A minibinder against a Eubacteriales primase-associated protein, mutant by mutant

The starting design is a 93-residue helical minibinder, modelled with its first and third helices against the strands and loops of its target, a DNA primase/nucleoside triphosphatase C-terminal domain-containing protein from Eubacteriales. All structures here are computed, so every effect on binding is a prediction rather than a measurement.

Target sequence: METVKRSSNNVIEFLQSEGYIRFKADSEASSKALYEAYQRWCEDNAQKPMSANRLSSELAQNESLYNVEATNNVYAAGKWVRGFIGVEVLSLLPY

Starting design: REEKLRAIRNLRRRFREFRQEQQQLPPEQRERNKQQFIQRVAQIEERFFEEGIFEYVDENGQLQVEQDPLTEEELRRFRRVFAELLRRIRRLQ

Predicted complex (target, then binder):
């Protein structure tokens, strides 16, 4: 049995979920896009979303675990923004 | 500009693949591979900032010509990306 799984920290559960994001070496995602995906997962799973900082901090503090890199240099929508290399947001309808 | 963004994405991908591959190797070989990767990235960086008109072949096999001067802000941002990448490579154990 896993020793702890508390609904108060559902960020880890989201990051382990399927259908909303994918960890992939040639991928990138802005922090905004990742949080929006997290909010969708929360809505679909009757969860209350935590702050965007909680999501970003989990990834940034565990770069080796998720094989990602936190950076201010993601190019998205014509701008250089904060985000992560090594993860992408998937389409909303996982039929 | 799109070509340069694609090159950046490719380099970032190769770093993550490189990091995973090194976990299985002896320390001496990891260090040799790290130095080789640093040298390769430096060579790519040098060519990345060469000025001029770029020729390439698109998905349809047609020759395309792209005019390329980067703005000062674009240059600074791309140089920061290379600096970030090289720093992360150098910190690998």
């Amino acid at each position: 049995m896993e020793t702890v799984k508390r609904s108060s920290n559902n960020v880890i559960e989201f990051l382990q979920s399927e259908g909303y994001i994918r960890f992939k070496a040639d991928s990138e995602a802005s922090s905004k896009a990742l949080y929006e995906a997290y909010q969708r997962w929360c809505e679909d799973n009757a969860q209350k979303p935590m702050s965007a900082n909680r999501l970003s901090s989990e990834l940034a503090q565990n770069e080796s675990l998720y094989n990602v890199e936190a950076t201010n240099n993601v190019y998205a929508a014509g701008k250089w923004v904060r985000g992560f290399i090594g993860v992408e947001v998937l389409s909303l309808l996982p039929y | 500009r799109e070509e340069k963004l694609r090159a950046i994405r490719n380099l970032r991908r190769r770093f993550r693949e490189f990091r995973q591959e090194q976990q299985q190797l002896p320390p001496e070989q990891r260090e040799r591979n790290k130095q080789q990767f640093i040298q390769r990235v430096a060579q790519i960086e040098e060519r990345f900032f060469e000025e001029g008109i770029f020729e390439y072949v698109d998905e349809n096999g047609q020759l395309q010509v792209e005019q390329d001067p980067l703005t000062e802000e674009e240059l600074r941002r791309f140089r920061r990306v290379f600096a970030e990448l090289l720093r992360r490579i150098r910190r690998l154990q």

Target residues are always marked as such; all others belong to the binder. On helix 1, Leu5 rests against target Tyr75 and Trp80. Arg12 forms a salt bridge with target Glu28, hydrogen-bonds to the backbone of target Asn73 and lies against target Ile85. Arg13 covers target Ala25 and Asp26, and Phe15 meets target Glu69. Arg16 sits among target Ala25, Asn67, Ile85 and Gly86 while pairing with target Glu69, and Arg19 hydrogen-bonds to target Asn67.

On helix 3, Arg77 and Phe78 lean on target Trp80, with Arg77 also hydrogen-bonding to target Asn72 and Asn73. Val81 touches target Asn73, Glu84 hydrogen-bonds to target Thr71, and Arg88 forms salt bridges with target Glu63 and Glu69. Each mutant is built on the current lead, the best design so far, which is initially this one.

With p.Arg19Lys and p.Glu84Asp on the binder, predicted binding is down against the current lead. Both edits keep the charge but shorten the side chain, which may strain the hydrogen bonds to target Asn67 and Thr71. The mutant has no reliable pose in which to check this.

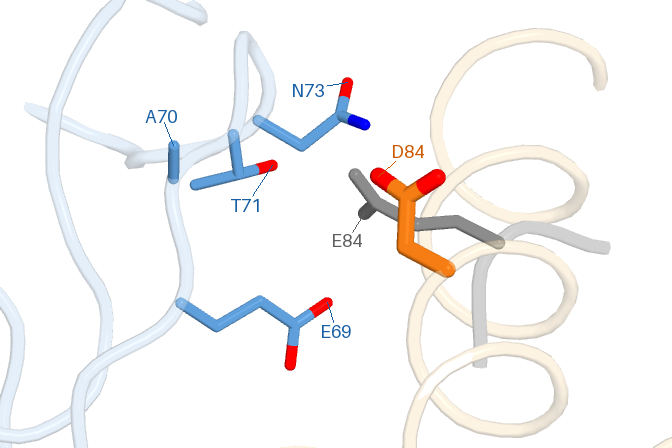
The p.Glu84Asp site, with the old side chain in gray, the new one in orange, and target Glu69, Ala70, Thr71 and Asn73 in blue. Each close-up shows one of several predicted models, with close polar atoms joined by dashes; the text goes by what most predictions agree on, which may be fewer bonds.

The mutant carrying p.Arg9Lys and p.Arg12Ser is predicted to bind less strongly than the current lead. Arg9 only grazes target Asp26, whereas Arg12 links target Glu28, Asn73 and Ile85. Serine is probably too short to do the same, though the new contacts are uncertain.

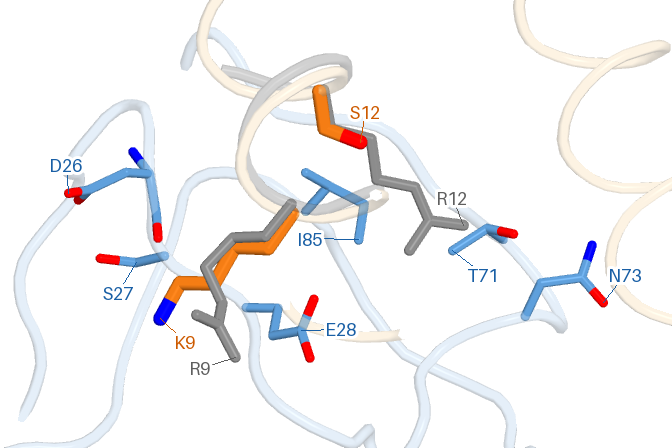
The p.Arg12Ser and p.Arg9Lys edits, overlaid on the earlier pose near target Asp26, Glu28, Asn73 and Ile85.

With p.Arg13Asn and p.Arg16Lys, the binder is expected to associate less readily than the current lead. Asparagine offers less length to lay over target Ala25 and Asp26, and lysine lacks the broad guanidinium that may help Arg16 reach both target Glu69 and the backbone of target Ala25. No dependable complex emerges to separate these possibilities.

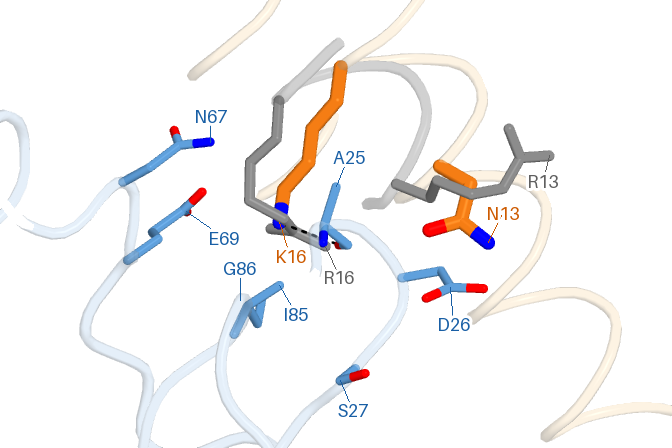
The p.Arg16Lys and p.Arg13Asn sites beside target Ala25, Asp26, Asn67 and Glu69.

If p.Arg1Met and p.Phe15Tyr are tested together, the mutant is predicted to come out ahead of the current lead. Arg1, in the terminal loop, has no steady partner, while Met1 settles against target Tyr75, a natural pairing of a nonpolar side chain with an aromatic ring. Tyr15 lies on target Glu69 as Phe15 does. Elsewhere, Arg19 gains a salt bridge to target Glu69 and Arg77 loses its bond to the backbone of target Asn72. Neither edit can take sole credit, and both carry forward.

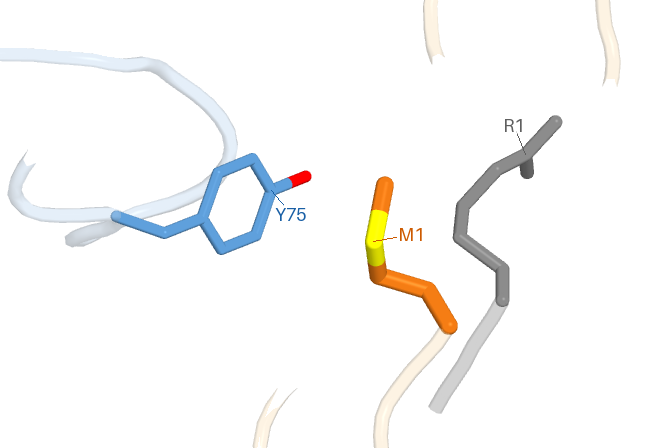
The p.Arg1Met site beside target Tyr75.

Predicted binding after p.Arg77Leu and p.Phe78Tyr is far worse than that of the current lead. Leucine cannot keep the side-chain hydrogen bond to target Asn73, and tyrosine adds a hydroxyl to a ring resting on target Trp80. Either could matter, but the mutant cannot be placed with confidence.

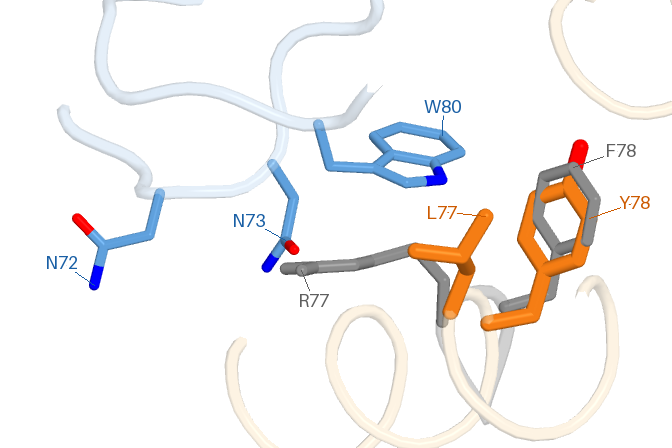
The p.Arg77Leu and p.Phe78Tyr sites with target Asn72, Asn73 and Trp80.

With p.Arg12Phe and p.Arg16Tyr, computed binding is sharply down against the current lead. Neither ring can replace the salt bridges to target Glu28 and Glu69. Lost charge and added bulk are plausible causes, with no settled pose to confirm them.

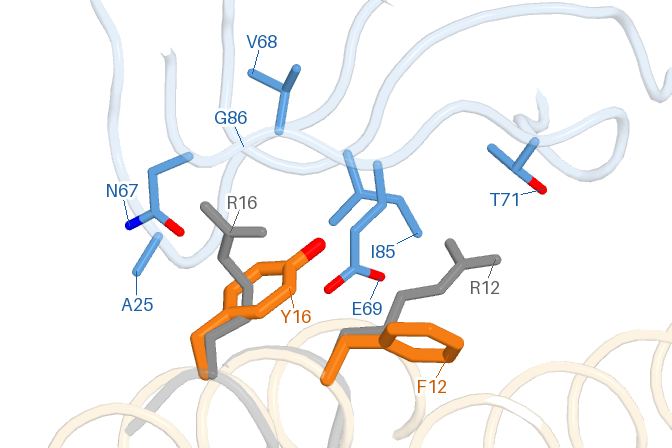
The p.Arg16Tyr and p.Arg12Phe edits, overlaid on the earlier pose near target Ala25, Asn67, Glu69 and Ile85.

The mutant combining p.Arg9Leu and p.Glu73Met is predicted to bind much less strongly than the current lead. In the lead, Arg9 lies against target Glu28, and Glu73, on helix 3, only brushes target Trp80. Removing a positive charge near an acid may hurt, but the mutant's placement is uncertain and these modest contacts do not explain so large a drop.

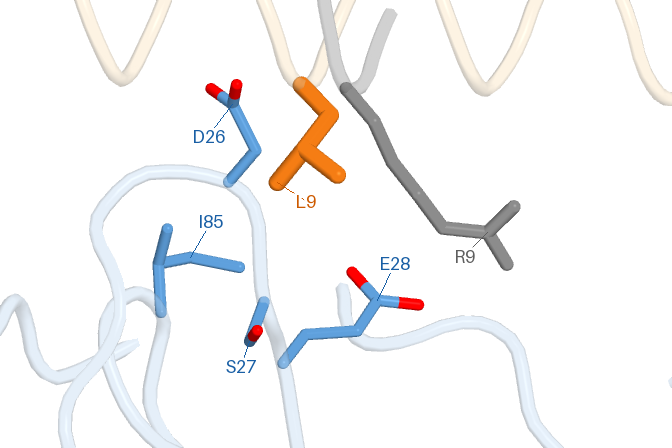
The p.Arg9Leu site with target Asp26, Ser27, Glu28 and Ile85.

With p.Arg88Gln alone, the binder is expected to associate far less readily than the current lead. Arg88 pairs with target Glu63 and Glu69 and hydrogen-bonds to the backbone of target Ala70. The shorter, neutral glutamine yields no convincing pose, suggesting that this acidic patch needs charge, reach or both.

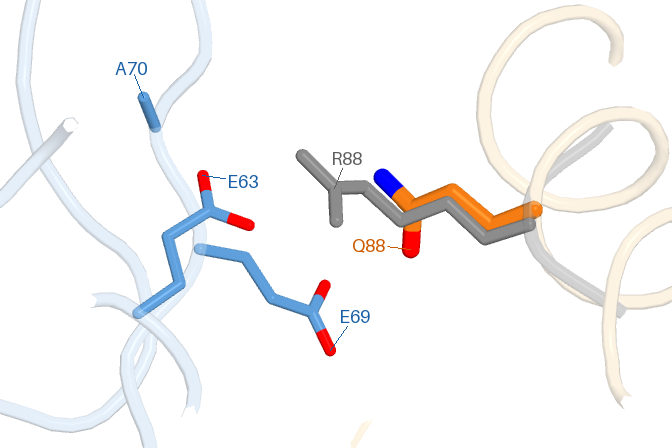
The p.Arg88Gln edit, overlaid on the earlier pose near target Glu63, Glu69 and Ala70.

A mutant with p.Arg12His and p.Arg77Trp is predicted to finish far behind the current lead. Histidine, short and mostly neutral, is a poor salt-bridge partner for target Glu28, and tryptophan may crowd target Asn73 and Trp80. Both ideas rest on the old contacts, since the new ones are unresolved.

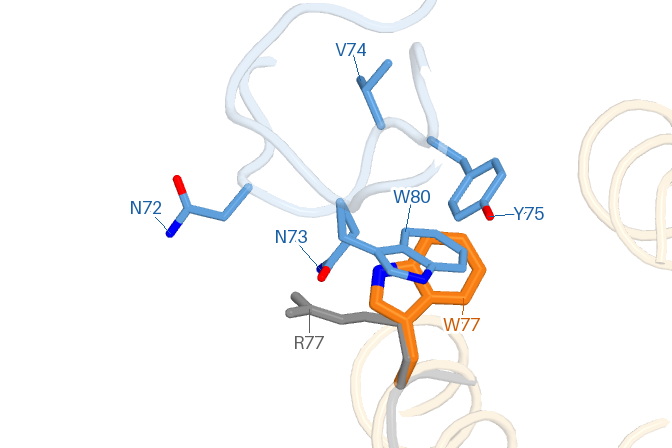
The p.Arg77Trp edit, overlaid on the earlier pose near target Asn73, Tyr75 and Trp80.

Predicted binding after p.Arg77Asn is better than that of the current lead. Asn77 stays against target Trp80 but gives up the hydrogen bond to target Asn73, which the binder's Arg80 and Glu84 now engage. The smaller side chain may leave these neighbours room to reach the loop. The edit joins the lead.

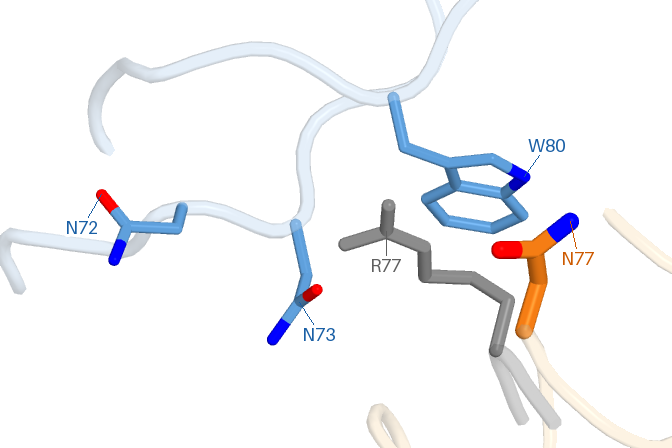
The p.Arg77Asn site with target Asn72, Asn73 and Trp80.

With p.Arg12Thr and p.Arg16Trp, modelled binding falls steeply from that of the current lead. The edits remove the salt bridges to target Glu28 and Glu69, and put a bulky ring where Arg16 hydrogen-bonds to target Ala25 and Asn67. No trustworthy pose shows which change costs more.

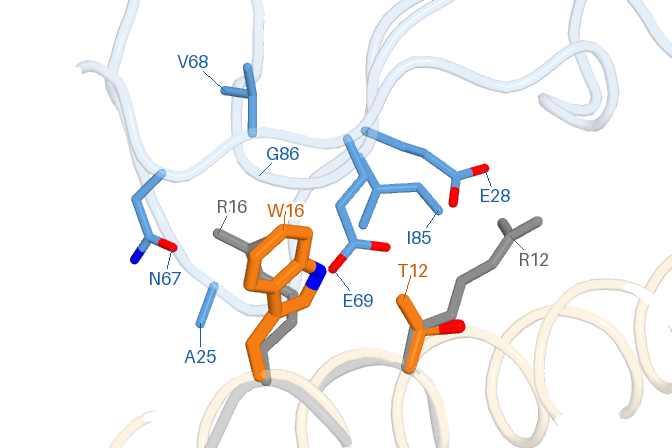
The p.Arg16Trp and p.Arg12Thr edits, overlaid on the earlier pose near target Ala25, Glu28, Asn67 and Glu69.

The mutant carrying p.Met1Ile and p.Asn77Val is predicted to bind far less strongly than the current lead. Met1 and Asn77 lie against target Tyr75 and Trp80, respectively. Both replacements branch close to the backbone and may fit those rings poorly, although the bound arrangement is unclear.

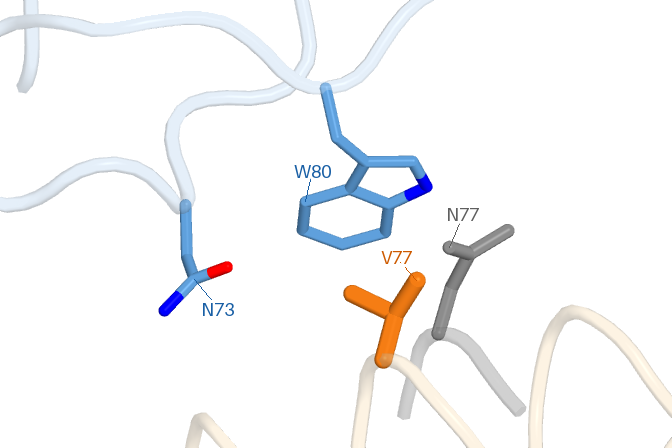
The p.Asn77Val site with target Asn73 and Trp80.

With p.Arg80Leu and p.Arg88His, the binder is expected to associate less readily than the current lead. Leu80 loses the hydrogen bond to target Asn73 and scarcely reaches it. His88 still touches target Glu69 and hydrogen-bonds to it, but the salt bridges and the bond to the backbone of target Ala70 are gone. New contacts from Arg16 to target Ile85 and from Glu84 to the backbone of target Asn72 apparently do not compensate.

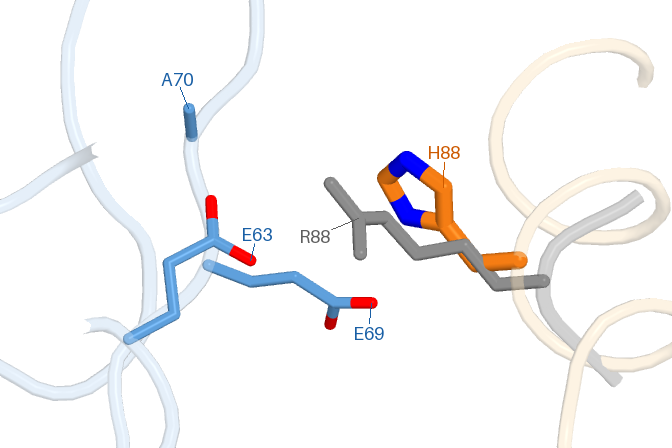
The p.Arg88His site with target Glu63, Glu69 and Ala70.

If p.Arg13Leu and p.Glu84Gln are tested together, the mutant is expected to trail the current lead by a wide margin. Arg13 lies beside target Asp26, and Glu84 hydrogen-bonds to target Thr71 and Asn73. Neutral replacements could weaken either site, but the model gives no firm pose to inspect.

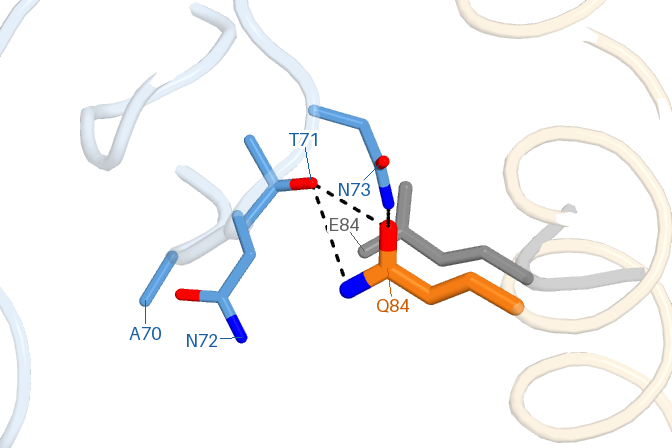
The p.Glu84Gln site with target Ala70, Thr71, Asn72 and Asn73.

Computed binding after p.Arg16Met and p.Asn77Arg is worse than that of the current lead. Met16 trades hydrogen bonds and a salt bridge for packing against target Asn67, Val68, Glu69 and Ile85. The restored Arg77 reclaims its hydrogen bond to target Asn73 while Arg80 loses its own. This fits competition for that partner, so methionine need not be the cause.

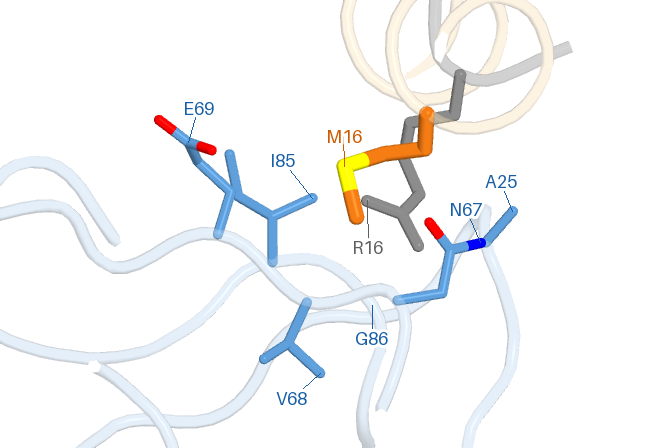
The p.Arg16Met site with target Asn67, Val68, Glu69 and Ile85.

With p.Arg12Thr alone, predicted binding is far down against the current lead. Threonine has neither the charge to pair with target Glu28 nor, presumably, the length to span target Ile85 and Asn73, and no reliable pose remains. This edit could by itself account for the earlier drop alongside p.Arg16Trp.

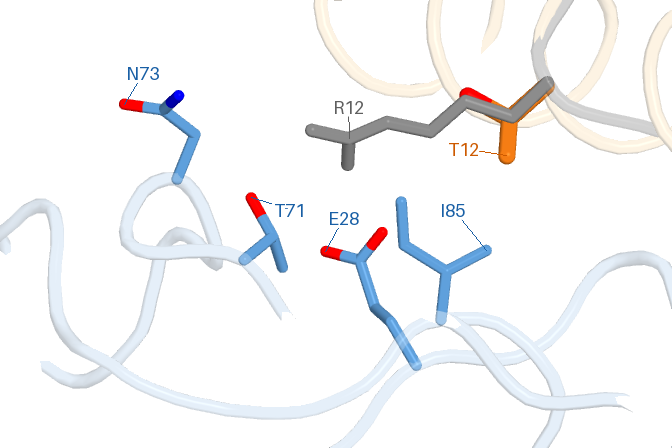
The p.Arg12Thr edit, overlaid on the earlier pose near target Glu28, Thr71, Asn73 and Ile85.

The mutant with p.Arg13Pro and p.Asn77Asp is predicted to bind much more weakly than the current lead. Proline may distort helix 1 where Arg13 meets target Asp26, and aspartate brings a negative charge to the contact with target Trp80. The pose is too uncertain to show either effect.

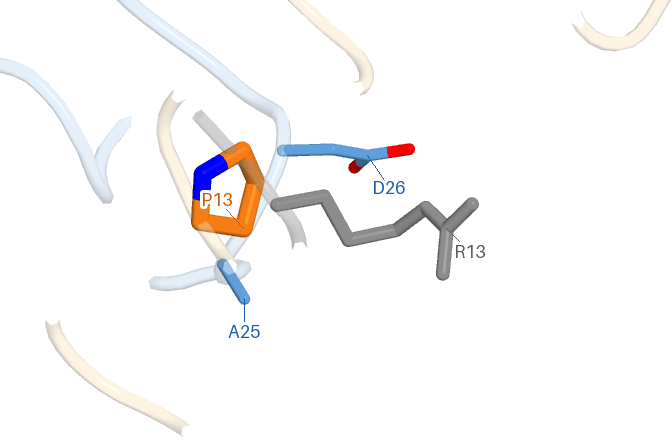
The p.Arg13Pro site with target Ala25 and Asp26.

With p.Arg16Leu and p.Arg19Lys, the binder is predicted to associate far more readily than the current lead. Leu16 gives up arginine's salt bridge and nestles among target Ala25, Asn67 and Ile85, with a backbone hydrogen bond to target Asn67. This partly nonpolar patch may suit a compact hydrophobic side chain. Lys19 keeps the salt bridge to target Glu69 but releases target Asn67, which now hydrogen-bonds to Gln20. Tyr15 gains a hydrogen bond to target Glu69 and Arg13 regains contact with target Ala25, while Arg88 loses its bridge to target Glu63. Both edits carry forward, and neither is isolated; Lys19 also appears in the earlier, unfavorable pairing with Asp84, so its company matters.

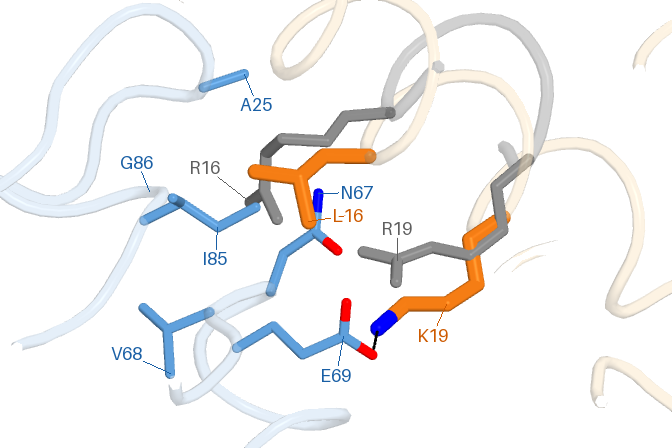
The p.Arg16Leu and p.Arg19Lys sites with target Ala25, Asn67, Glu69 and Ile85.

If p.Glu84Pro is tested, it is predicted to land far behind the current lead. The hydrogen bonds to target Thr71 and Asn73 vanish, and Pro84 makes no lasting contact. Arg80 also leaves target Asn73 and Leu16 no longer packs against target Asn67, although Arg88 recovers its bridge to target Glu63. Such scattered changes suggest that proline disturbs helix 3 and shifts the interface.

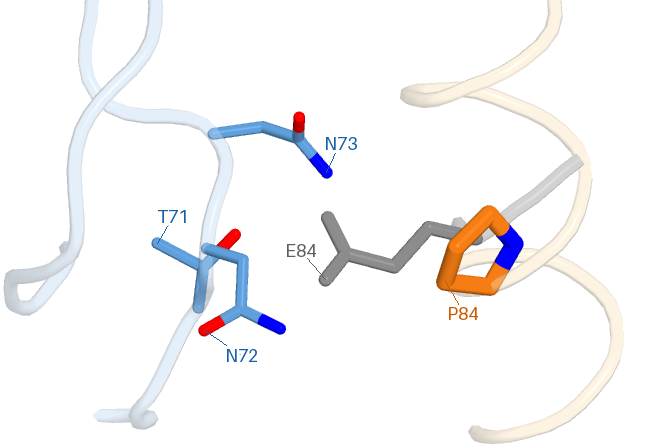
The p.Glu84Pro site with target Thr71, Asn72 and Asn73.

The best design overall carries p.Arg1Met, p.Phe15Tyr, p.Arg16Leu, p.Arg19Lys and p.Arg77Asn. Its interface is confidently modelled, and it is predicted to bind far better than the starting design.

Final design: MEEKLRAIRNLRRRYLEFKQEQQQLPPEQRERNKQQFIQRVAQIEERFFEEGIFEYVDENGQLQVEQDPLTEEELRNFRRVFAELLRRIRRLQ

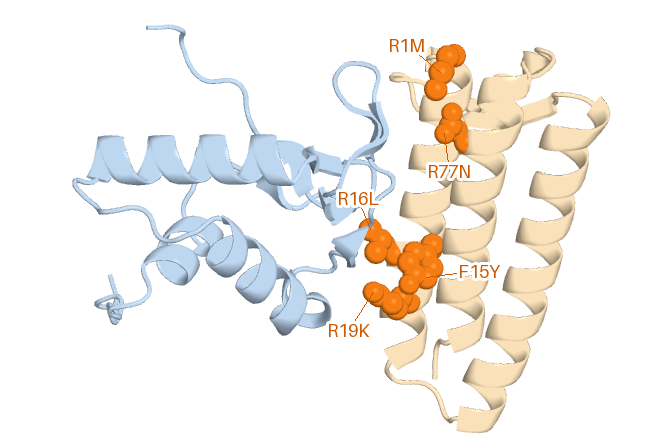
The whole final complex, with the target in pale blue, the binder in pale orange and side chains that differ from the start as orange spheres.

The predictions favor a binder that meets this target's acids with long, positive side chains, most clearly Arg12 at target Glu28 and Arg88 at target Glu69. They favor hydrogen-bonding partners for target Thr71 and Asn73, supplied by Glu84 and Arg80, with a small, neutral asparagine at position 77. Nonpolar Met1, Leu5, Phe78 and Val81 cover target Tyr75 and Trp80. On the evidence of paired edits, the predictions also favor compact, hydrophobic Leu16 beside target Ala25 and Ile85, with Tyr15 and Lys19 engaging target Glu69. They argue against shortening or neutralizing Arg12 or Arg88, against proline in the contacting helices and, less certainly, against replacing Arg9 or Arg13 beside target Glu28 and Asp26.